# Antibody side chains at a charged surface of a PadR regulator

A surface that mixes charged groups, exposed tyrosines and a loop rich in serine and proline poses an awkward chemical problem: a binder must cover its nonpolar patches while replacing the water around its polar groups. The site examined here, on a PadR family transcriptional regulator from Lactobacillaceae, was of this kind, and the binder was an antibody Fv.

Target sequence: MIQDISSQILKGILQGIMLLILDQQPEYGYGLGRKLNDYGLVAIPKGTIYPLLTTMEKRGLIEGRIQSSPAGPDRKYYFITAAGITAKNEFTNEWRQLENVVNKLLDKESKK

Starting design: VH: QITLKESGPTLVKPTQTLTLTCTFSGFSSSLSKISITWIRQPPGKALEWLAYISPNGEKYYNPSLKSRLTVTKDTSKNQVVLTMTNMDPVDTATYYCARVYDGGFAYWGQGTLVTVSS VL: DIQMTQSPSSLSTSVGDRVTITCRASQDIDELLAWYQQKPGKAPKLLIYDVDVLQSGVASRFSGSGSGTDFTFTISSLQPEDVATYFCQQTKERPTTFGQGTKLEIK

Structure prediction before any mutation:
């Protein structure tokens, strides 16, 4: 459960994670929150997710479209753009570099 | 500013057909991007959803009233029209149109009271 | 159809008090619930959607919580302008259905 993890760490990776999910399929805000929870990022507040979606749309990384939902009220679904795919790929590359550094340090810790 | 306004008769006799018009203002092309819904509220009672029309013309109706309802839109006039057949005194209510937006009904018309009596 | 039941049906309290209204769904609606305010002779106003997301321009004293079948609407400090009827709406499935309302008054 990462809601007690530093907000600075979450702030730095959440956009990248959301782009990865939206590259799989479009989602609306609540549905994206459910997907984050399914991947183990439980209890991320909608007050964090929804403003970030707005910022990502303003930056051109995603595009919102109003579509019907099974429940009746329409939902704003977010679609990844070409710029969003570029940003996703940049995040993936940066994460794998960071992951390599952290894993080397963790491997040294396990040999103590 | 987005504004919706209902218009139509305020008194209808039993068995007659009610026709209500929702006129949308604030954007000249907004009905091509906006979903509109109809809701009614009998005096002192809960809201009851009636009908919905999407930007591309998809239509949905409350199953309990489906045989009596028709919703259409005219994008050039920024209008959505609700028709309800075979009116009865139990259909007396304030009728609203509203803009459907992400998870709720964000903008409502002022409502029009329709009384059904002989 | 999903039935929405509100409690209490009416409430009288003082300015500055915390107000709590509950809404119960007849079946699981996840977090797909909205709250509205309706003043006499006026159309409803959307306050909250998806349980706890404030609509733009809505005061922060309004909040919501819950999941599944049991939901709560809260006014942290009642103001004179909050006198109204409040009701919930399930947005899980068609037909979307509404609670019967809770009439809020000031003593």
């Amino acid at each position: 459960m990462i809601q007690d993890i530093s907000s600075q760490i979450l702030k730095g990776i959440l956009q990248g994670i959301m782009l990865l999910i939206l590259d799989q399929q479009p989602e609306y805000g609540y549905g994206l929150g459910r997907k984050l929870n399914d991947y183990g990022l439980v209890a991320i507040p909608k007050g964090t997710i929804y403003p970030l979606l707005t910022t990502m749309e303003k930056r051109g990384l995603i595009e919102g479209r109003i579509q019907s939902s099974p429940a009746g009220p329409d939902r704003k679904y977010y679609f990844i753009t070409a710029a969003g795919i570029t940003a996703k790929n940049e995040f993936t590359n940066e994460w794998r570099q960071l992951e390599n550094v952290v894993n080397k340090l963790l491997d040294k810790e396990s040999k103590k | 500013q987005i504004t919706l306004k209902e218009s139509g008769p305020t008194l209808v006799k039993p068995t007659q057909t009610l026709t209500l018009t929702c006129t949308f203002s604030g954007f000249s092309s907004s009905l091509s991007k906006i979903s509109i819904t109809w809701i009614r509220q009998p005096p002192g009672k809960a809201l009851e959803w009636l009908a919905y029309i999407s930007p591309n013309g998809e239509k949905y109706y409350n199953p309990s009233l489906k045989s009596r309802l028709t919703v259409t839109k005219d994008t050039s006039k920024n209008q959505v029209v609700l028709t309800m057949t075979n009116m009865d005194p139990v259909d007396t209510a304030t009728y609203y149109c509203a803009r459907v937006y992400d998870g709720g009904f964000a903008y409502w018309g002022q409502g029009t009271l329709v009384t059904v009596s002989s | 159809d999903i039935q929405m039941t509100q409690s209490p049906s009416s409430l009288s309290t003082s300015v500055g008090d915390r107000v709590t209204i509950t809404c119960r769904a007849s079946q699981d609606i996840d977090e797909l619930l909205a709250w509205y305010q309706q003043k006499p002779g006026k159309a409803p106003k959307l306050l909250i959607y998806d349980v706890d997301v404030l609509q733009s321009g809505v005061a922060s004293r309004f909040s919501g919580s819950g999941s599944g079948t049991d939901f709560t609407f809260t006014i942290s400090s009642l103001q004179p302008e909050d006198v109204a009827t409040y009701f919930c709406q399930q947005t899980k499935e068609r037909p979307t259905t509404f609670g019967q309302g809770t009439k809020l008054e000031i003593k």

All structures and binding changes were computational predictions, not experimental observations. The prefixes H: and L: mark the binder's heavy and light chains, and unprefixed residues belong to the target. Numbering is sequential along each chain and follows no antibody scheme. Each trial was made from, and compared with, the best design so far, called the reference.

## The light-chain loops at Tyr30 and Ala71

Trial 1 made the swap L:Leu32→Phe in CDR-L1, where the leucine rested against Tyr30. The predicted effect on binding was unfavorable. The variant could not be placed reliably on the target, so no contacts were available to explain the result.

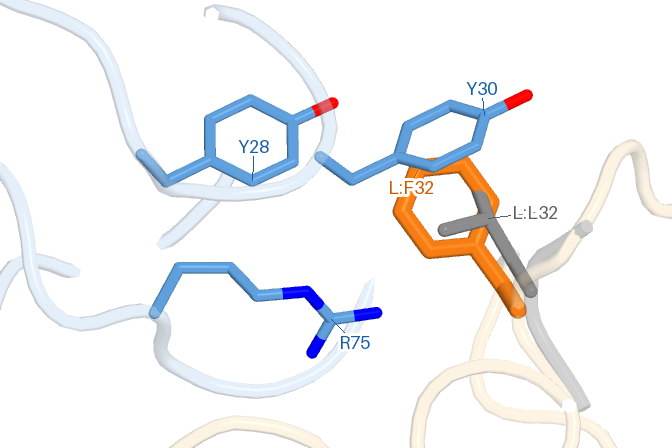
The L:Leu32→Phe site with Tyr28, Tyr30 and Arg75, showing the old side chain in gray, the new one in orange and target residues in blue. The close-ups each come from a single predicted structure, whose polar contacts are dashed; the discussion ignores those that don't recur across predictions.

Trial 2 introduced L:Asp30→Asn in the same loop, replacing an aspartate that also lay against Tyr30. Following this swap, the target was expected to be bound less well than by the reference. The modelled complex was uncertain, leaving a preference for negative charge here as only a possibility.

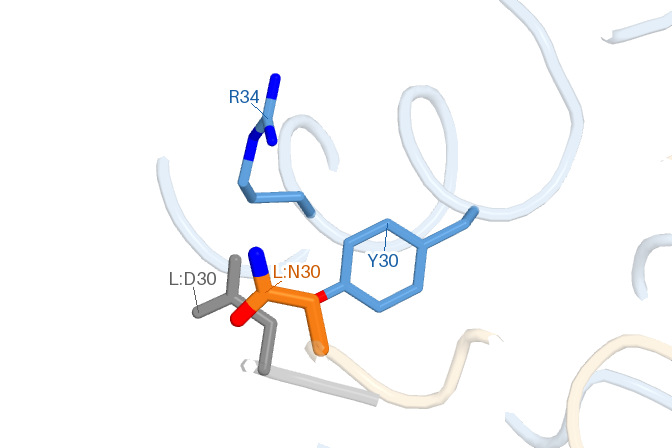
The L:Asp30→Asn swap with target residues Tyr30 and Arg34.

Trial 3 tested L:Lys92→Leu in CDR-L3, where the lysine only grazed Ala71. The prediction placed this variant below the reference. No dependable structure emerged, although a nonpolar side chain may have been ill suited to this peripheral position. The starting design remained the reference.

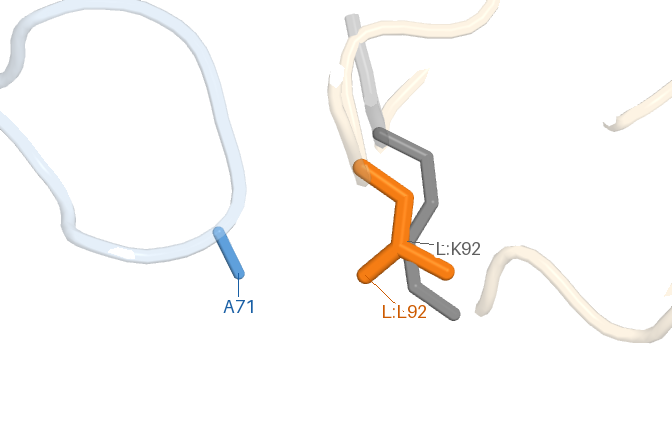
The L:Lys92→Leu swap with target residue Ala71.

## Around Ser68, Asp74 and Arg75

Trial 4 made H:Ser35→Val in CDR-H1, removing a hydroxyl that hydrogen-bonded to Asp74. With this swap, predicted engagement of the target was enhanced, and the variant became the reference. The valine packed against Ile66, on a target strand. H:Ser54 gained hydrogen bonds to Ser68 and Asp74, and H:Tyr52 gained one to the Asp74 backbone, while H:Glu58 lost its bond to Ser68. The benefit probably came from adding a nonpolar contact while other groups satisfied Asp74.

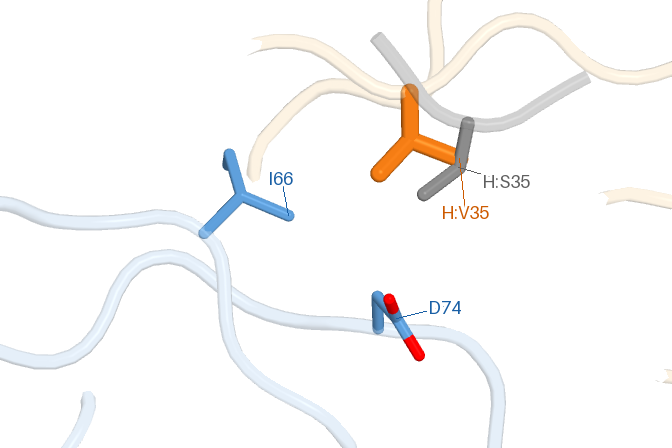
The H:Ser35→Val swap with target residues Ile66 and Asp74.

Trial 5 combined H:Ser54→Asn in CDR-H2 with L:Thr91→Tyr in CDR-L3. The serine had bonded to Ser68 and Asp74, while the threonine had touched Pro73 and hydrogen-bonded to Arg75. For this pair, the computed verdict on binding was unfavorable. The asparagine held Asp74 but not Ser68, and the tyrosine bonded to Arg75 through its backbone but left Pro73. H:Asp102 also lost its salt bridge to Arg75 and its packing against Lys76. The larger side chains may have displaced their neighbors, but neither could be blamed separately.

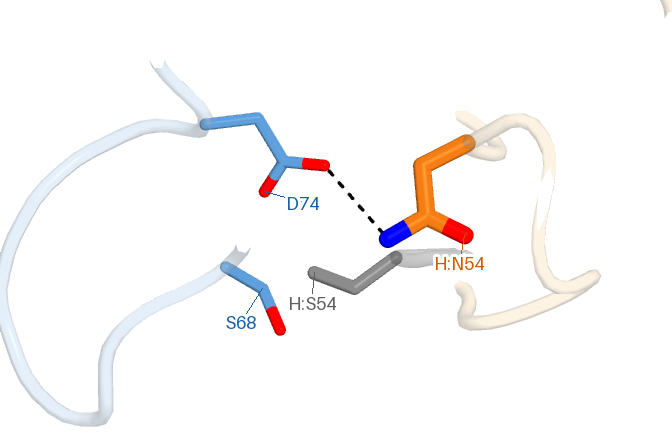
The H:Ser54→Asn swap with target residues Ser68 and Asp74.

Trial 6 paired L:Leu32→Phe, at the Tyr30 contact, with L:Thr91→Arg, beside Pro73 and Arg75. Applied to the reference, these swaps yielded a binder predicted to be looser. The phenylalanine reached Tyr28, Tyr30 and Arg75, and the arginine bonded to the Asp74 backbone. However, the new positive charge sat close to Arg75, which lost its salt bridge with H:Asp102. Repulsion plausibly contributed, although the phenylalanine had already fared poorly alone.

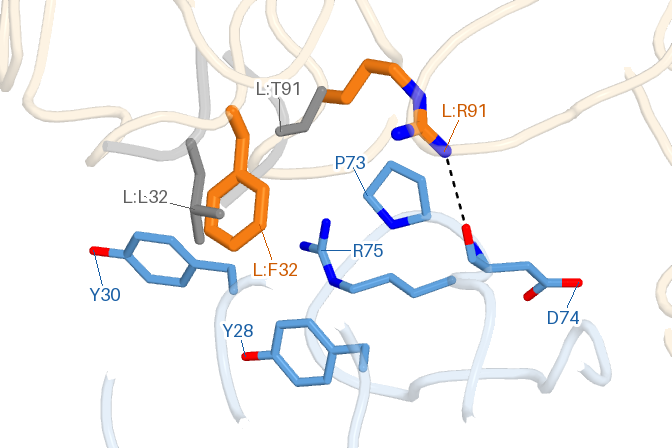
The L:Thr91→Arg and L:Leu32→Phe swaps with target residues Tyr28, Tyr30, Pro73, Asp74 and Arg75.

Trial 7 tested H:Ser54→Thr, adding a methyl group to the residue that bonded to Ser68 and Asp74. The modelled effect on binding was adverse. The threonine made no lasting target contact, and packing was lost between H:Pro55 and Ile66 and between H:Val100 and Asp74. Branching may have kept the hydroxyl from its partners, suggesting that this position had little spare room.

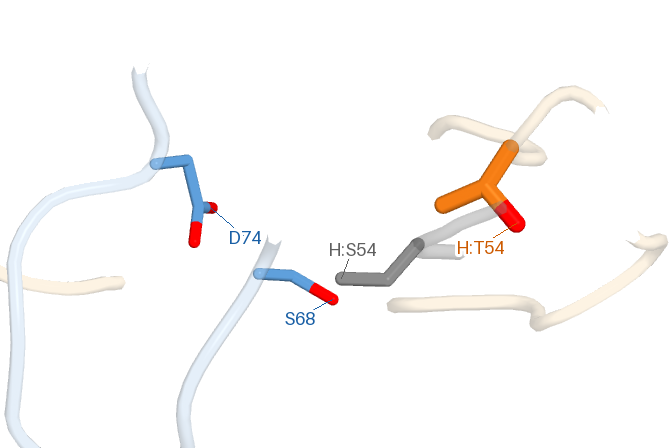
The H:Ser54→Thr swap with target residues Ser68 and Asp74.

Trial 8 made L:Asp50→Asn in CDR-L2. The aspartate had packed against Lys46 and Tyr50, hydrogen-bonded to Tyr50 and formed a salt bridge with Arg75. After the swap, the target was predicted to be held more weakly than by the reference. The asparagine kept the Tyr50 bond and made a backbone hydrogen bond to Lys46, but Arg75 lost its salt bridges to both this position and H:Asp102. Since the two side chains are similar in size, the missing charge was the likely cause.

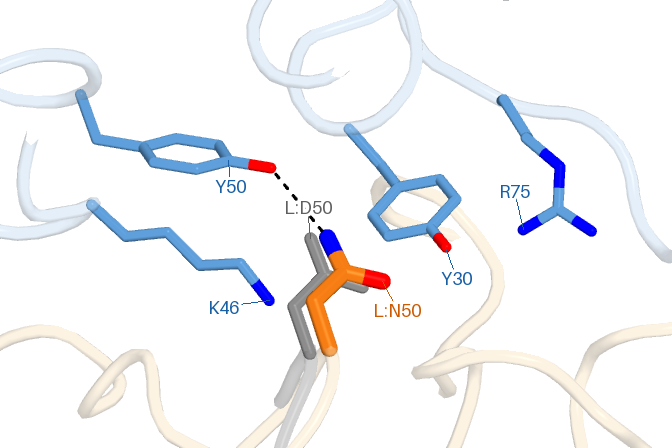
The L:Asp50→Asn swap with target residues Tyr30, Lys46, Tyr50 and Arg75.

## The heavy-chain loops at Asp74 and Gln67

Trial 9 changed CDR-H3 with H:Tyr101→Gly and H:Phe105→Tyr. The original tyrosine had only brushed Asp74, and the phenylalanine had no persistent target contact. The calculation ranked the pair above the reference, and both swaps were carried forward with H:Val35. The new H:Tyr105 hydrogen-bonded to Asp74, as did H:Thr37, while the glycine scarcely reached Lys76. H:Arg99 gained packing against Ile66, although H:Tyr52 lost its bonds to Asp74 and H:Ser54 its bond to Ser68. The added hydroxyl may have suited the carboxylate, and glycine may have let the loop settle, but their contributions were not separated.

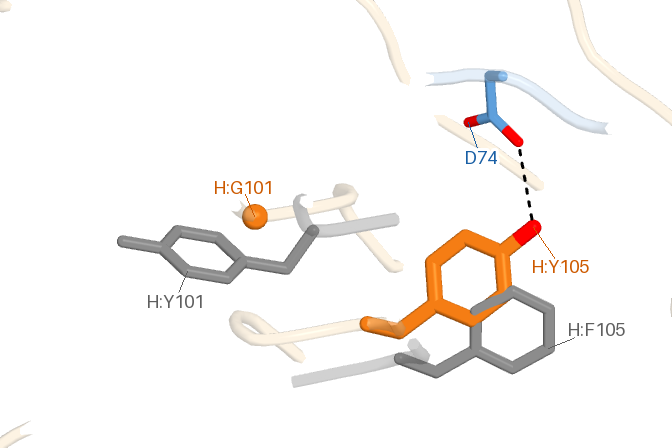
The H:Phe105→Tyr and H:Tyr101→Gly swaps with target residue Asp74.

Trial 10 introduced H:Pro55→Phe in CDR-H2, where the proline lay against Gln67. Once the binder took on this swap, its modelled engagement improved, and it became the reference. The ring packed against Arg65, the residue's backbone hydrogen-bonded to that of Ile66, and H:Ser54 took up the Gln67 contact. Proline lacks a backbone NH, so its replacement may have eased pairing with the target strand while also supplying a flat surface for the arginine.

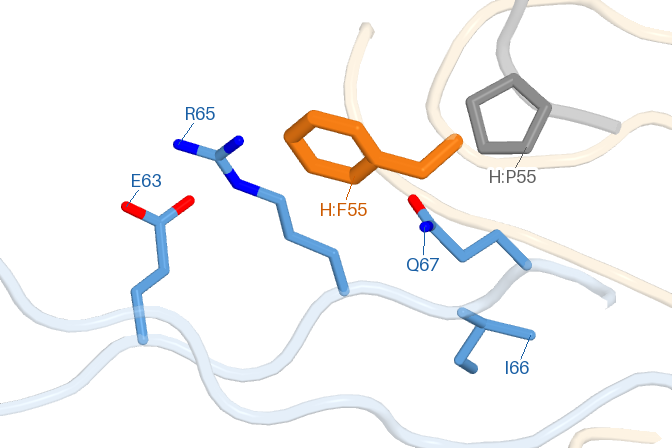
The H:Pro55→Phe swap with target residues Glu63, Arg65, Ile66 and Gln67.

## The target loop and its flanking helices and strands

Trial 11 combined H:Thr37→Arg in CDR-H1 with L:Glu93→Gln in CDR-L3. The threonine had bonded to Asp74, whereas the glutamate had only skimmed Ala71, Gly72 and Pro73. Here the predicted verdict was strongly unfavorable. No reliable binding arrangement was found. Arginine may have been too bulky for the threonine's place, despite its complementary charge, but the light-chain swap could not be excluded as a cause.

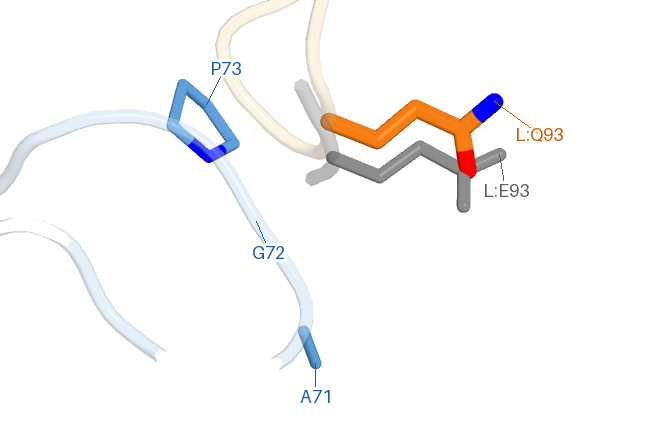
The L:Glu93→Gln swap with target residues Ala71, Gly72 and Pro73.

Trial 12 joined H:Arg99→Val in CDR-H3 to L:Asp50→Trp. The arginine had packed against Ile66, and the aspartate had contacted Tyr30, Lys46 and Tyr50. Together, the swaps gave a binder computed to be far looser. The valine fell out of steady contact, and the tryptophan covered Gly29, Tyr30, Lys46 and Tyr50 without the aspartate's hydrogen bonds. The bonds from H:Thr37 to Asp74 and from H:Tyr52 to Ser68 also disappeared. Broader packing apparently did not repay the combined losses.

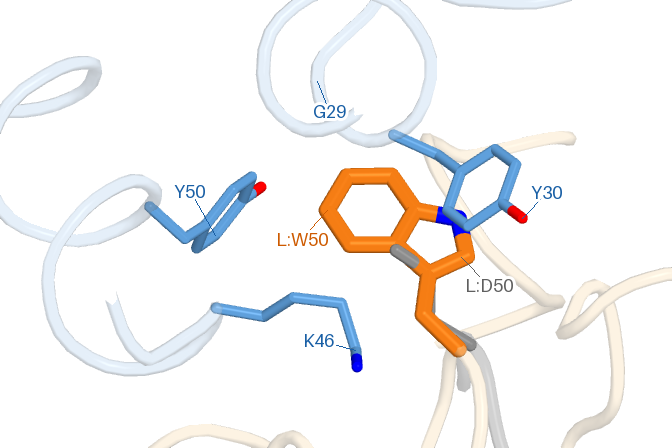
The L:Asp50→Trp swap with target residues Gly29, Tyr30, Lys46 and Tyr50.

Trial 13 altered CDR-L3 with L:Thr91→Leu and L:Arg94→His. The threonine's backbone had bonded to Arg75, and the arginine had hydrogen-bonded to the target backbone from Ser69 through Gly72. Following these swaps, the target was expected to be bound far worse than by the reference. The leucine kept the Arg75 bond. The histidine added loop packing and a bond to Ser68 but lost those to Pro70 and Ala71, and H:Phe55 came off Arg65. Arginine's reach and multiple donors probably suited the loop's carbonyls better, though the leucine may have shared responsibility.

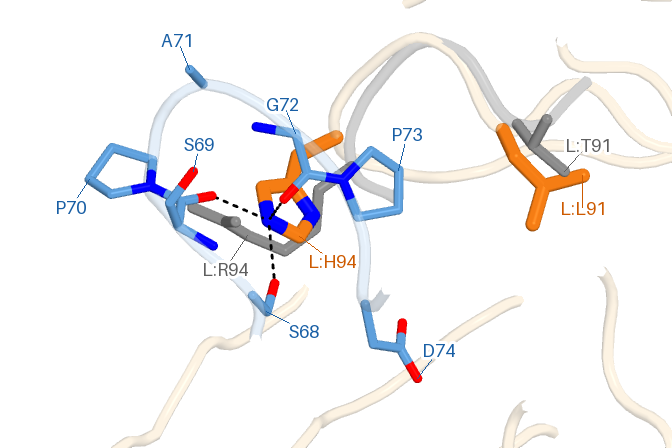
The L:Arg94→His and L:Thr91→Leu swaps with target residues Ser68 through Asp74.

Trial 14 made H:Asp102→Val in CDR-H3, where the aspartate lay against Tyr50 and hydrogen-bonded to Tyr78. The predicted effect on binding was highly unfavorable. The valine lost both contacts and rested against Lys76, while H:Thr37 released Asp74 and H:Tyr52 shifted its hydrogen bonds from Ser68 to Asp74. The carboxylate probably helped position the heavy chain in a way that a nonpolar group could not.

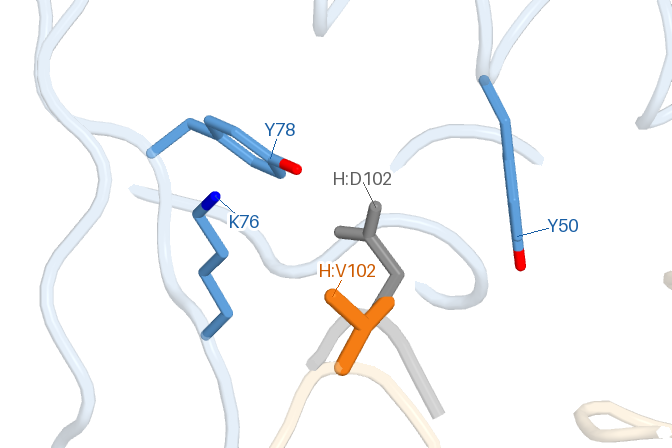
The H:Asp102→Val swap with target residues Tyr50, Lys76 and Tyr78.

Trial 15 paired H:Phe55→Tyr with L:Lys92→Asp. The phenylalanine had contacted Arg65 and Ile66, and the lysine's backbone had bonded to Arg75. The prediction put this variant about level with the reference, which was retained. Those contacts persisted, and the tyrosine added a hydrogen bond to Glu63. That bond may merely have replaced one to water, and the backbone contact at L:92 may have been indifferent to charge, although opposing effects could also have cancelled.

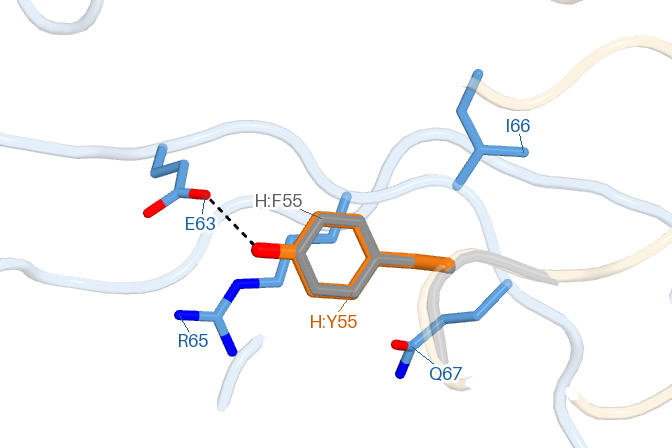
The H:Phe55→Tyr swap with target residues Glu63, Arg65, Ile66 and Gln67.

## The interface as a whole

The best design came from trial 10 and carried H:Ser35→Val, H:Pro55→Phe, H:Tyr101→Gly and H:Phe105→Tyr. Its predicted binding was far better than that of the start, and its interface was modelled with confidence.

Final design: VH: QITLKESGPTLVKPTQTLTLTCTFSGFSSSLSKIVITWIRQPPGKALEWLAYISFNGEKYYNPSLKSRLTVTKDTSKNQVVLTMTNMDPVDTATYYCARVGDGGYAYWGQGTLVTVSS VL: DIQMTQSPSSLSTSVGDRVTITCRASQDIDELLAWYQQKPGKAPKLLIYDVDVLQSGVASRFSGSGSGTDFTFTISSLQPEDVATYFCQQTKERPTTFGQGTKLEIK

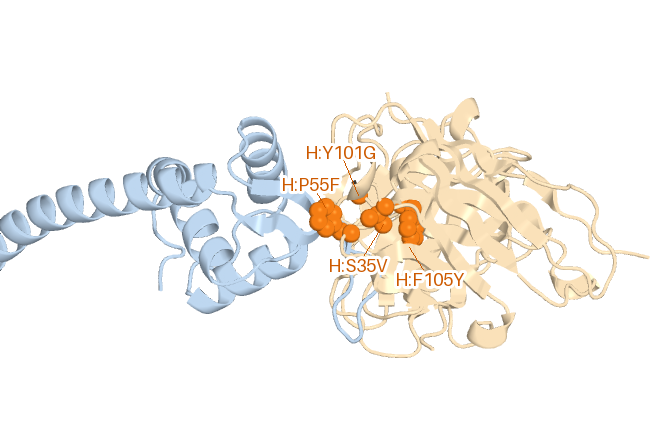
The final complex, with the target in pale blue, the binder in pale orange and side chains that differ from the start as orange spheres.

On the heavy chain, the predictions favored nonpolar contact along the target strand: valine at H:35 against Ile66, and an aromatic residue at H:55 that covered Arg65 and paired with the Ile66 backbone. Asp74 was best served by neutral hydrogen-bond donors, namely H:Thr37, H:Trp49 and H:Tyr105, the last tested only together with H:Gly101. A small serine was preferred at H:54, and aspartate at H:102 beside Tyr50 and Tyr78.

On the light chain, the predictions favored keeping the acidic residues facing the helices, with L:Asp30 at Arg34 and L:Asp50 near Lys46, alongside the untested L:Glu31 and L:Asp52. The best design also kept L:Leu32 against Tyr30, a compact L:Thr91, a polar residue at L:92 and L:Arg94 along the loop backbone. The predictions argued against neutralizing the tested aspartates or enlarging L:32 and H:54. On the weaker evidence of paired swaps, they also discouraged bulk at H:37 and L:91, replacement of L:Arg94, and added positive charge beside Arg75.